# Mutations in a minibinder against Caulochytrium protostelioides profilin

Target, profilin from Caulochytrium protostelioides: MNDLLNEGLLATKNIRHAAIVRRKDGAVKVMSPGNPFASKDFKMIEETFALADKTTPPTCGEPGFRFNDSKYTLVRCDDESIYAKNGKAGVVVTKTPQFYVAATYTTSMHASIAVEAVEKLSDYLRTKAAKSGS

Starting design, a 68-residue minibinder: RIRFIRLDDDAFVLIRERRGRTRFYLYVDSEAKVERLRRNGIPLNPNGPYMVYPDAAIAARAIRILRQ

Computed backbone of the complex, before any changes:
Amino acid sequence: MNDLLNEGLLATKNIRHAAIVRRKDGAVKVMSPGNPFASKDFKMIEETFALADKTTPPTCGEPGFRFNDSKYTLVRCDDESIYAKNGKAGVVVTKTPQFYVAATYTTSMHASIAVEAVEKLSDYLRTKAAKSGS
Amino acid sequence: RIRFIRLDDDAFVLIRERRGRTRFYLYVDSEAKVERLRRNGIPLNPNGPYMVYPDAAIAARAIRILRQ
């Protein structure tokens, strides 16, 4: 788990903070050093995904996404992914059967690289979950 | 299942296939690239840098335009 976060996310140098969080109880399995991830962030993730299951993605600026004590504007929210931005900085959260993968990136980082890294890690975790019985 | 096509630092296409449905997500955070797409008739979201298309042909056109 720790190697996945380090090699898959932090090694890109386009991710400020990352966490892999168990969905059933909000337990943080691994996170970057100094990550301020807290229970309120877990709740915000769950509330946002619950909304996405019922509607087309929200328009920019509504309802907002508070994460790590910062406010972001949702730009993508569906049953598997949340992308939110504040200028060039942003947050990517993905949902797998067992985990959320959450990462932030700063204005000096590239959103496309950060998003790709998070989505690829989540797809790997989905593959592992599908084969968990074998 | 997902496929990720990175076009550059501020543009990508994400193809997501679940339960027989395929969705094409285009992210473009560049005014020049948005204008190029608009000039070529690609539908755009006026509320953000993120577009969702149900049609592979539209996504393929967008990729071709942005790779020029």
């Amino acid at each position: 788990m720790n190697d996945l976060l380090n090699e898959g996310l932090l090694a890109t140098k386009n991710i400020r903070h990352a966490a892999i969080v168990r969905r059933k109880d909000g337990a943080v399995k691994v996170m970057s050093p100094g990550n301020p991830f807290a229970s309120k962030d877990f709740k915000m993730i769950e509330e946002t995904f619950a909304l996405a299951d019922k509607t087309t993605p929200p328009t920019c600026g509504e309802p907002g996404f508070r994460f790590n004590d910062s406010k972001y504007t949702l730009v993508r929210c569906d049953d598997e992914s949340i992308y939110a931005k504040n200028g060039k900085a942003g947050v990517v959260v993905t949902k797998t059967p067992q985990f959320y993968v959450a990462a932030t990136y700063t204005t000096s980082m590239h959103a496309s690289i950060a998003v790709e890294a998070v989505e690829k890690l989540s797809d790997y975790l989905r593959t592992k979950a599908a084969k968990s019985g074998s | 299942r997902i496929r990720f096509i990175r076009l550059d630092d501020d543009a990508f296409v994400l193809i997501r296939e679940r339960r027989g449905r395929t969705r094409f997500y285009l992210y473009v955070d560049s005014e020049a690239k948005v204008e190029r797409l608009r000039r070529n008739g690609i539908p755009l979201n006026p509320n953000g840098p993120y577009m969702v298309y149900p049609d592979a042909a539209i996504a393929a056109r967008a990729i071709r335009i942005l790779r020029q």

The site on profilin had a helical side, including S112, I113, V115, E116, E119 and D123, and a side formed by strands and loops, including R76, E80, Y83, K85 and K88. The binder faced it with four strands and their loops. All structures and effects described here were predicted by computation, and none was measured.

Each trial mutated the baseline, meaning the best design so far, beginning with the starting design. Mutated positions always belong to the binder, and the residues they contact belong to the target.

## Trial 1: D8Q

D8, on the first strand, hydrogen-bonded through its backbone to target S112. The D8Q variant was predicted to keep roughly the affinity of the baseline and was not adopted. Q8 only grazed S112, suggesting that neither the aspartate nor that bond was essential here.

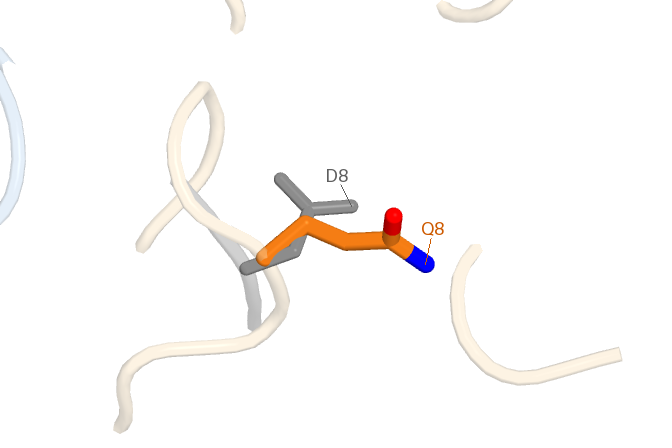
Close-up of D8Q, with the old side chain gray and the new one orange; target residues, otherwise blue, are too distant to be drawn. These views use one predicted model apiece and draw its polar contacts as dashes; some don't hold up in repeat predictions, and the text doesn't count them.

## Trial 2: D8M+A11L+R18Q

D8 made its backbone bond to target S112, which A11 on the second strand lightly touched. R18, on that strand too, formed a salt bridge with E80 near the like-charged R126. The predicted interaction with the target suffered, and the baseline stood. The variant could not be placed reliably. Losing the salt bridge may have contributed, but the mutations were not separated.

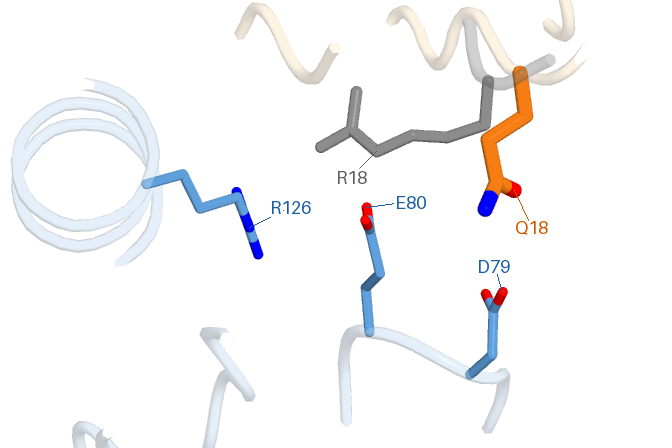
R18Q, overlaid on the earlier design's pose, with target D79, E80 and R126.

## Trial 3: F4Y+R16K

F4, on the first strand, lay against target V115 and E116, while R16, on the second, paired with E80. Modeling suggested that the binder retained about the same affinity, so the baseline was unchanged.

Y4 stayed against E116 and hydrogen-bonded to the S112 backbone. K16 bridged E80 and E119 and hydrogen-bonded to S81. However, binder R6 lost its S112 contact and E116 salt bridge, so gains and losses may have cancelled.

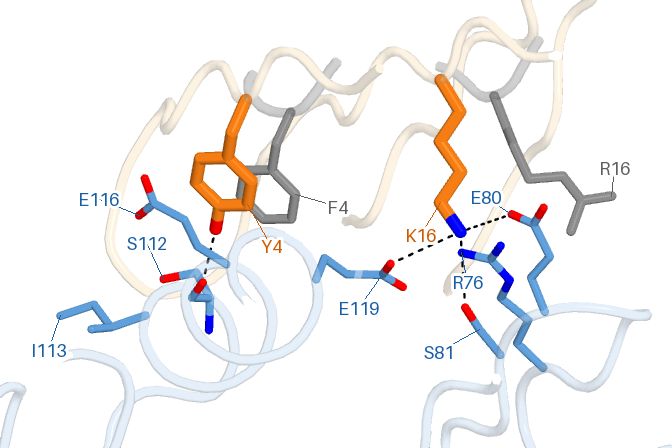
F4Y+R16K, with target residues including E80, S81, S112, E116 and E119.

## Trial 4: F12S

F12, on the second strand, rested against target Y83, S112 and V115. The F12S variant was predicted to lose affinity and was dropped. No dependable binding arrangement emerged. Small, polar serine probably could not replace the ring's cover over this partly nonpolar patch.

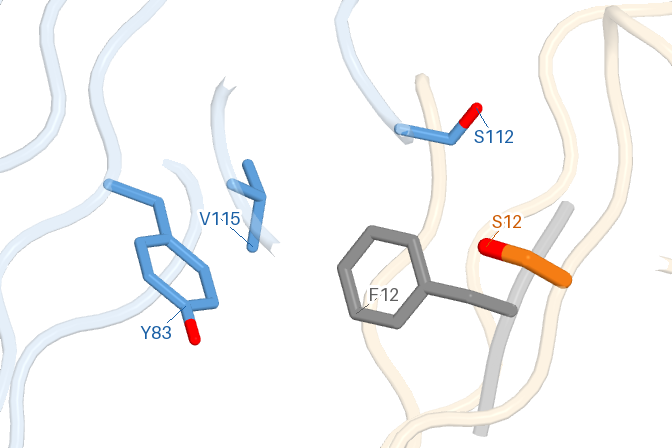
F12S with target Y83, S112 and V115.

## Trial 5: R1N+F4R

On the first strand, R1 brushed target D123 and F4 covered V115 and E116. The modeled interaction suffered, and neither mutation was kept. The binder's position became uncertain. Arginine might pair with E116 in principle, but it was plausibly a poorer partner for V115 than an aromatic ring. A cost from R1N could not be excluded.

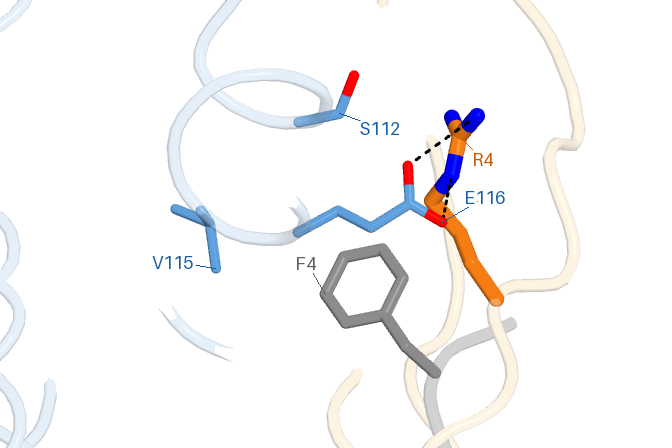
F4R with target S112, V115 and E116.

## Trial 6: Y50G+Y53E

On the fourth strand, Y50 leaned on target R76 and Y83, while Y53 had no consistent target contact. Modeling suggested that, upon Y50G+Y53E, the binder gained affinity, and this variant became the baseline.

E53 formed a salt bridge with R76, and G50 only skimmed V75. Elsewhere, binder D9 gained a backbone-to-backbone hydrogen bond with S112, binder R16 a hydrogen bond to S81, and binder D29 a backbone bond to K88. The new charge pair may have helped, and removing a bulky ring may have let the binder settle differently, but neither mutation was tested alone.

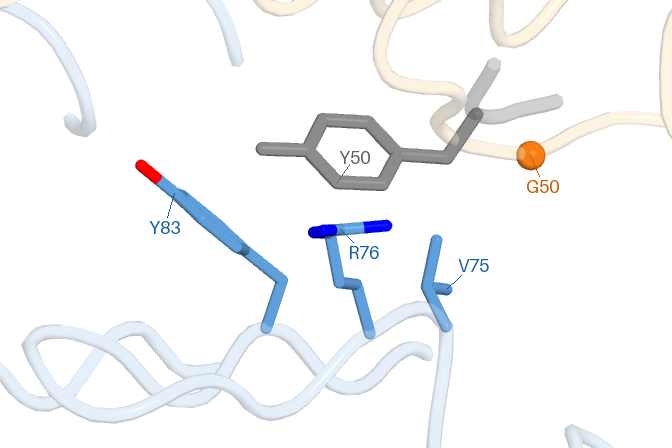
Y50G with target V75, R76 and Y83.

## Trial 7: R1P+E17R

R1 made only glancing contact with target D123, and E17, on the second strand, had no regular partner on the target. The variant was expected to keep about the baseline's affinity and was not carried forward. P1 still grazed D123 and R17 found no partner, consistent with both positions being peripheral.

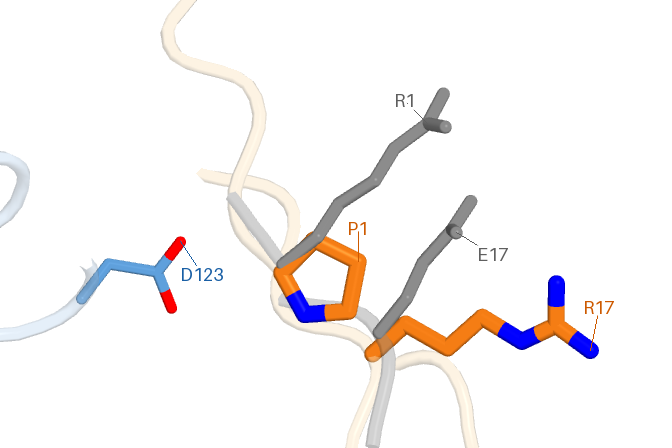
R1P+E17R with target D123.

## Trial 8: I2H+F4N+D29Y

On the first strand, I2 lay against target E119, K120 and D123, and F4 against S112, V115 and E116. Loop residue D29 rested on K85, formed a salt bridge with it, and bonded to K88 through its own backbone. The predicted interaction suffered greatly, and the baseline stayed. No reliable complex was obtained. Removing two hydrophobic side chains and a charge pair together probably undermined both sides of the interface.

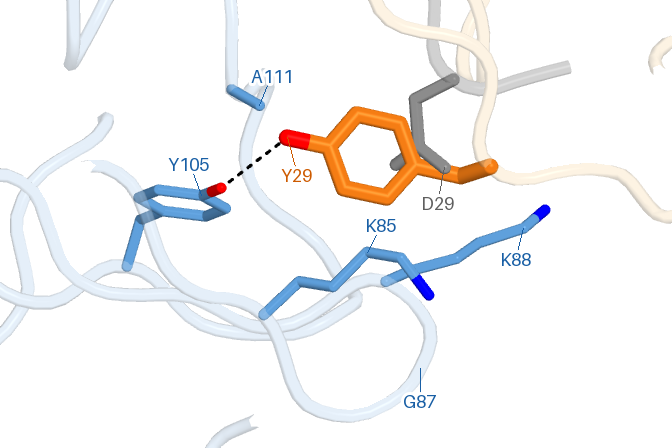
D29Y with target K85, G87, K88, Y105 and A111.

## Trial 9: D8Q+Y27W+M51Y

D8 bonded to target S112, Y27 on the third strand lay along K85, and M51 on the fourth contacted R76 and Y83. Modeling suggested a large loss of affinity, and the variant was set aside. Its placement was uncertain. Because D8Q alone had been neutral on an earlier baseline, suspicion fell on the bulkier rings at 27 and 51, either of which might have crowded the target's strands.

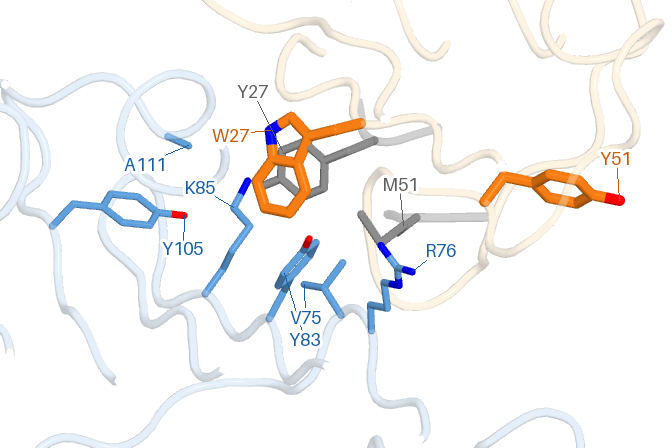
Y27W+M51Y, with target residues including R76, Y83 and K85.

## Trial 10: R19G

R19 sat in a loop with no persistent target contact. The R19G variant was predicted to lose affinity and was not kept. New contacts appeared from binder R18 to R126, binder Y27 to A111 and binder P49 to V75, but these did not explain the loss. Glycine may have made the loop too flexible.

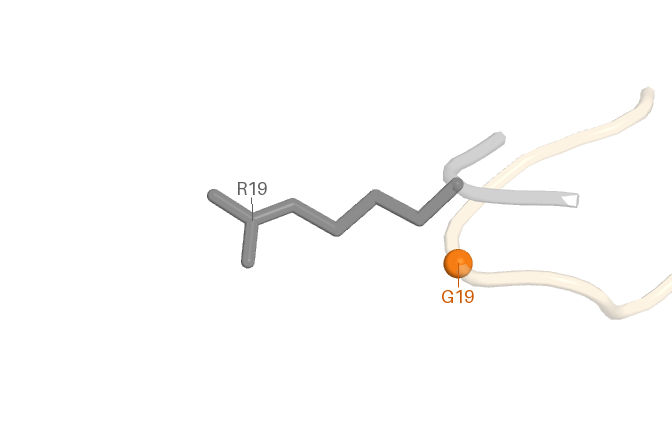
R19G, with no target residue near enough to be drawn.

## Trial 11: R1P+F24Y+P54I

R1 lightly touched target D123, while F24 on the third strand and P54 in a loop had no lasting target contacts. The computed interaction benefited, and all three mutations entered the baseline. P1 remained marginal, and neither Y24 nor I54 engaged the target, so the contacts offered no explanation. An effect on the binder's own fold was possible.

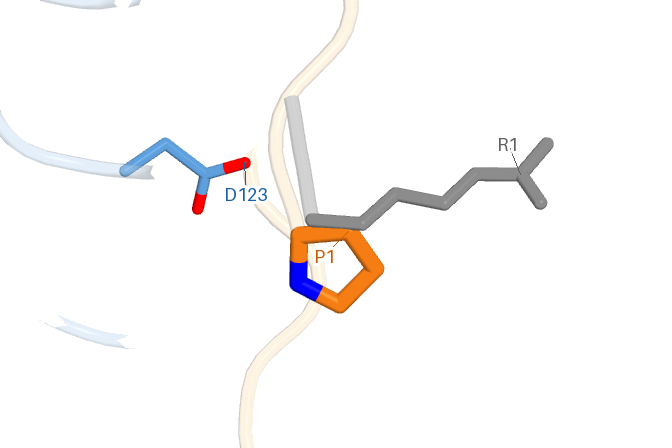
R1P with target D123.

## Trial 12: D10Q+M51V

Loop residue D10 brushed target K88 and S112, and M51 rested on R76 and Y83. Modeling suggested that the binder lost affinity, leaving the baseline in place. Both new residues kept those contacts, but binder F4 lost touch with S112 and binder R16 came near the positive R76. Shorter, branched valine may have shifted the fit, although D10Q could also have contributed.

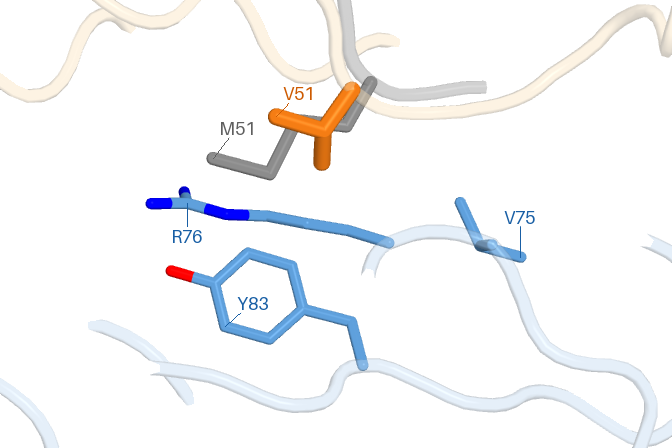
M51V with target V75, R76 and Y83.

## Trial 13: Y27F+D29R

Y27 and D29 both lay against target K85, with D29 supplying a salt bridge to it and a backbone bond to K88. The variant was predicted to lose much of its affinity and was discarded. It could not be positioned with confidence. Placing a positive charge beside two lysines seemed the likelier cause, though removal of the Y27 hydroxyl was not tested separately.

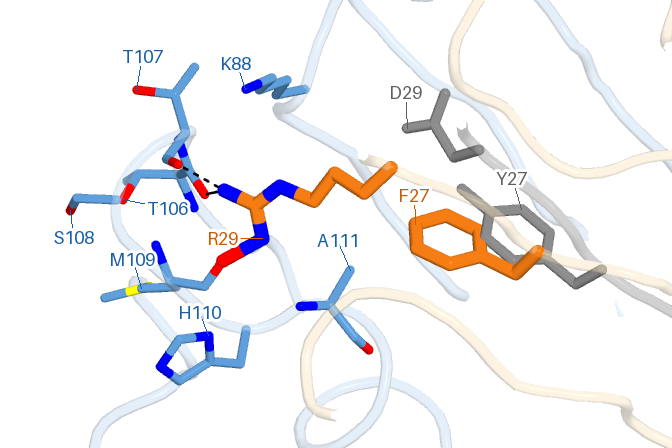
Y27F+D29R, with target residues including K88, H110 and A111.

## Trial 14: S30N

S30, in the loop beside binder D29, had no stable target contact. The predicted interaction benefited, and S30N joined the baseline. N30 made only faint contact with target K88, too little to explain the gain clearly. Asparagine may have favored a loop shape that presented D29 well to the target's lysines.

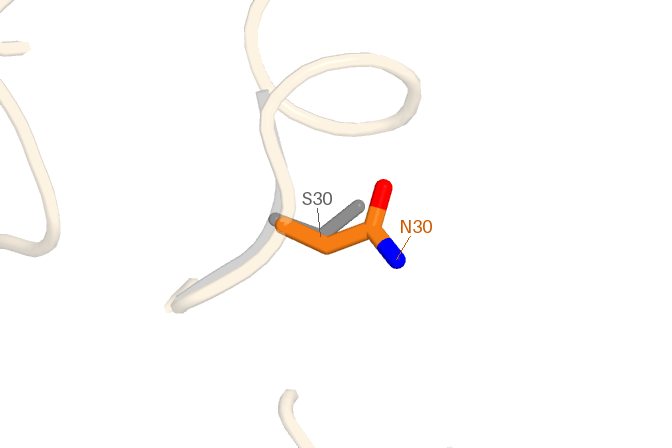
S30N, with no target residue near enough to be drawn.

## Trial 15: L14A

L14, on the second strand, sat against target E119. Modeling suggested that, upon L14A, affinity fell sharply, and leucine was retained. No trustworthy placement emerged. Leucine probably covered the nonpolar stretch of the glutamate side chain and filled space that alanine could not, and it may also have supported the binder's strand.

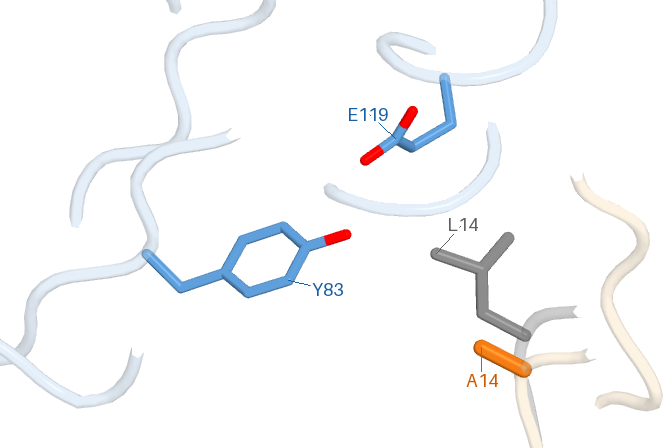
L14A with target Y83 and E119.

## Trial 16: L14F+Y27E

L14 contacted target E119, and Y27 lay along K85. The variant was predicted to bind far more weakly and was not adopted.

F14 still met E119, E27 formed a salt bridge with K85, and binder R18 gained packing against E80. On the binder's first strand, however, I2 and D8 lost their backbone bonds to D123 and S112 respectively, and R6 left I113. The larger ring or the new charge pair may have pulled that strand out of position.

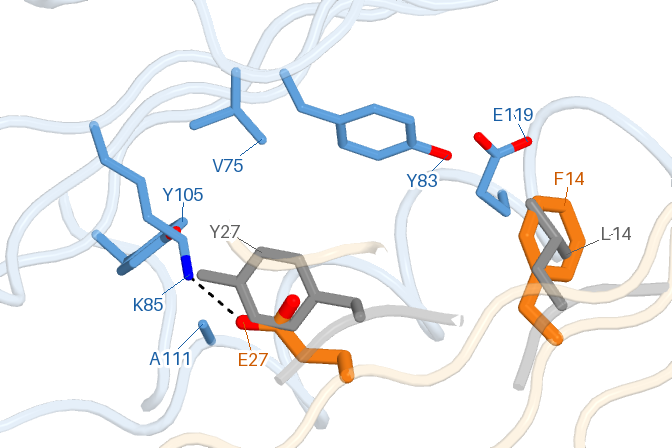
L14F+Y27E, with target residues including Y83, K85 and E119.

## Trial 17: R6F+R18K

R6, on the first strand, stretched across target S112 and I113 and paired with E116. R18 bridged E80 and D123, close to R126. The modeled interaction suffered heavily, and the baseline held. The bound arrangement was unresolved. Phenylalanine could not preserve the E116 salt bridge, and lysine may not have spanned both acids as arginine did, so either mutation could have mattered.

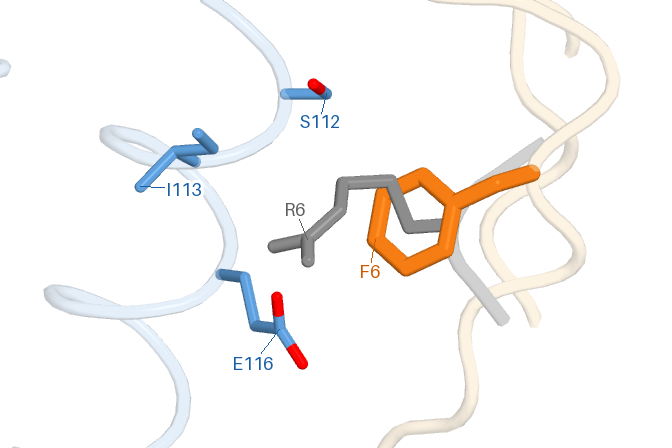
R6F with target S112, I113 and E116.

## Trial 18: F4Q+D8L+E53L

F4 covered target S112, V115 and E116, D8 bonded to S112, and E53 paired with R76. Modeling suggested a large drop in affinity, and the mutations were rejected.

None of the new residues held a steady target contact. Binder I2 lost its packing against D123, binder R6 left I113, and binder D9 lost its backbone bond with A111. New hydrogen bonds from binder Y25 to D78 and binder Y27 to K85 apparently could not offset the lost charge pair and the looser fit along the helical side.

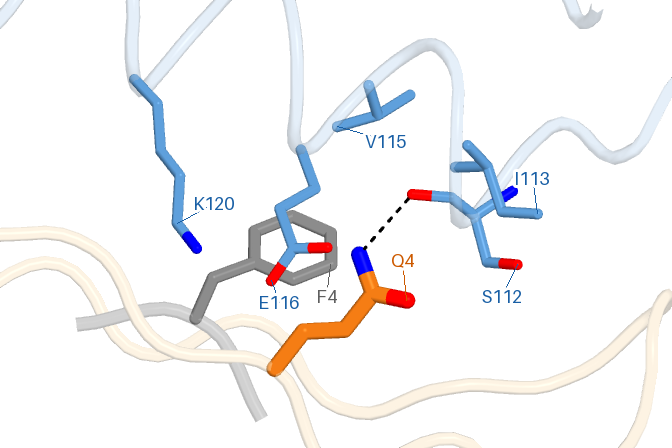
F4Q with target S112, I113, V115, E116 and K120.

## The design carrying R1P+F24Y+S30N+Y50G+Y53E+P54I

The best design overall was the baseline set in trial 14: PIRFIRLDDDAFVLIRERRGRTRYYLYVDNEAKVERLRRNGIPLNPNGPGMVEIDAAIAARAIRILRQ

It combined the mutations from trials 6, 11 and 14. It was predicted to bind far better than the starting design, and its interface was modeled with confidence.

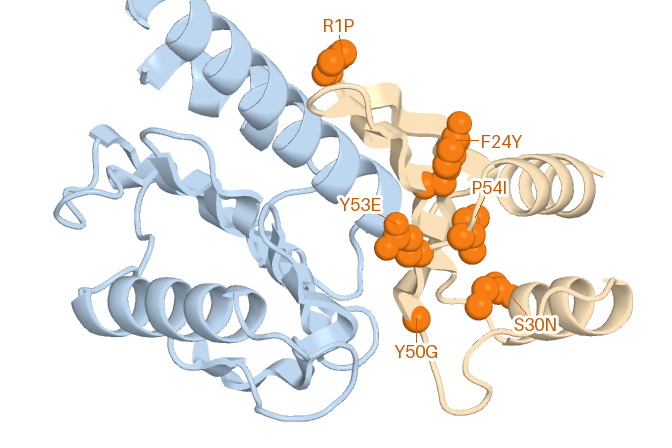
The whole final complex, with the target pale blue, the binder pale orange and the side chains that differ from the start as orange spheres.

## What the predictions favored

Against the target's helical side, the predictions favored substantial hydrophobic side chains at binder positions 2, 4, 12 and 14. The evidence was clearest for F12 and L14, where a single change to a small residue was costly. Position 4 appeared to suit an aromatic ring, since the tyrosine variant held level while those with arginine, asparagine or glutamine fell back, always alongside other mutations. Backbone bonds from binder D8 and D9 to the target's A111 and S112 region completed this side.

Around that core, the predictions favored complementary charges. Binder R6 faced E116, while binder R16 and R18 faced the acidic group of D78, E80, E119 and D123, with lysine apparently tolerated at 16. Acidic residues suited position 29, opposite K85 and K88, and position 53, opposite R76. Over the target's strands, the best model kept binder Y27 on K85 and binder M51 on R76 and Y83, with glycine at 50 and asparagine in the loop at 30.

The predictions argued against shrinking F12 or L14 and against glycine at 19. Less directly, they disfavored removing the charges at 6 and 29, enlarging 14, or resizing 27 and 51. Added polar contacts brought no predicted gain in variants that also lost contacts along the binder's first strand.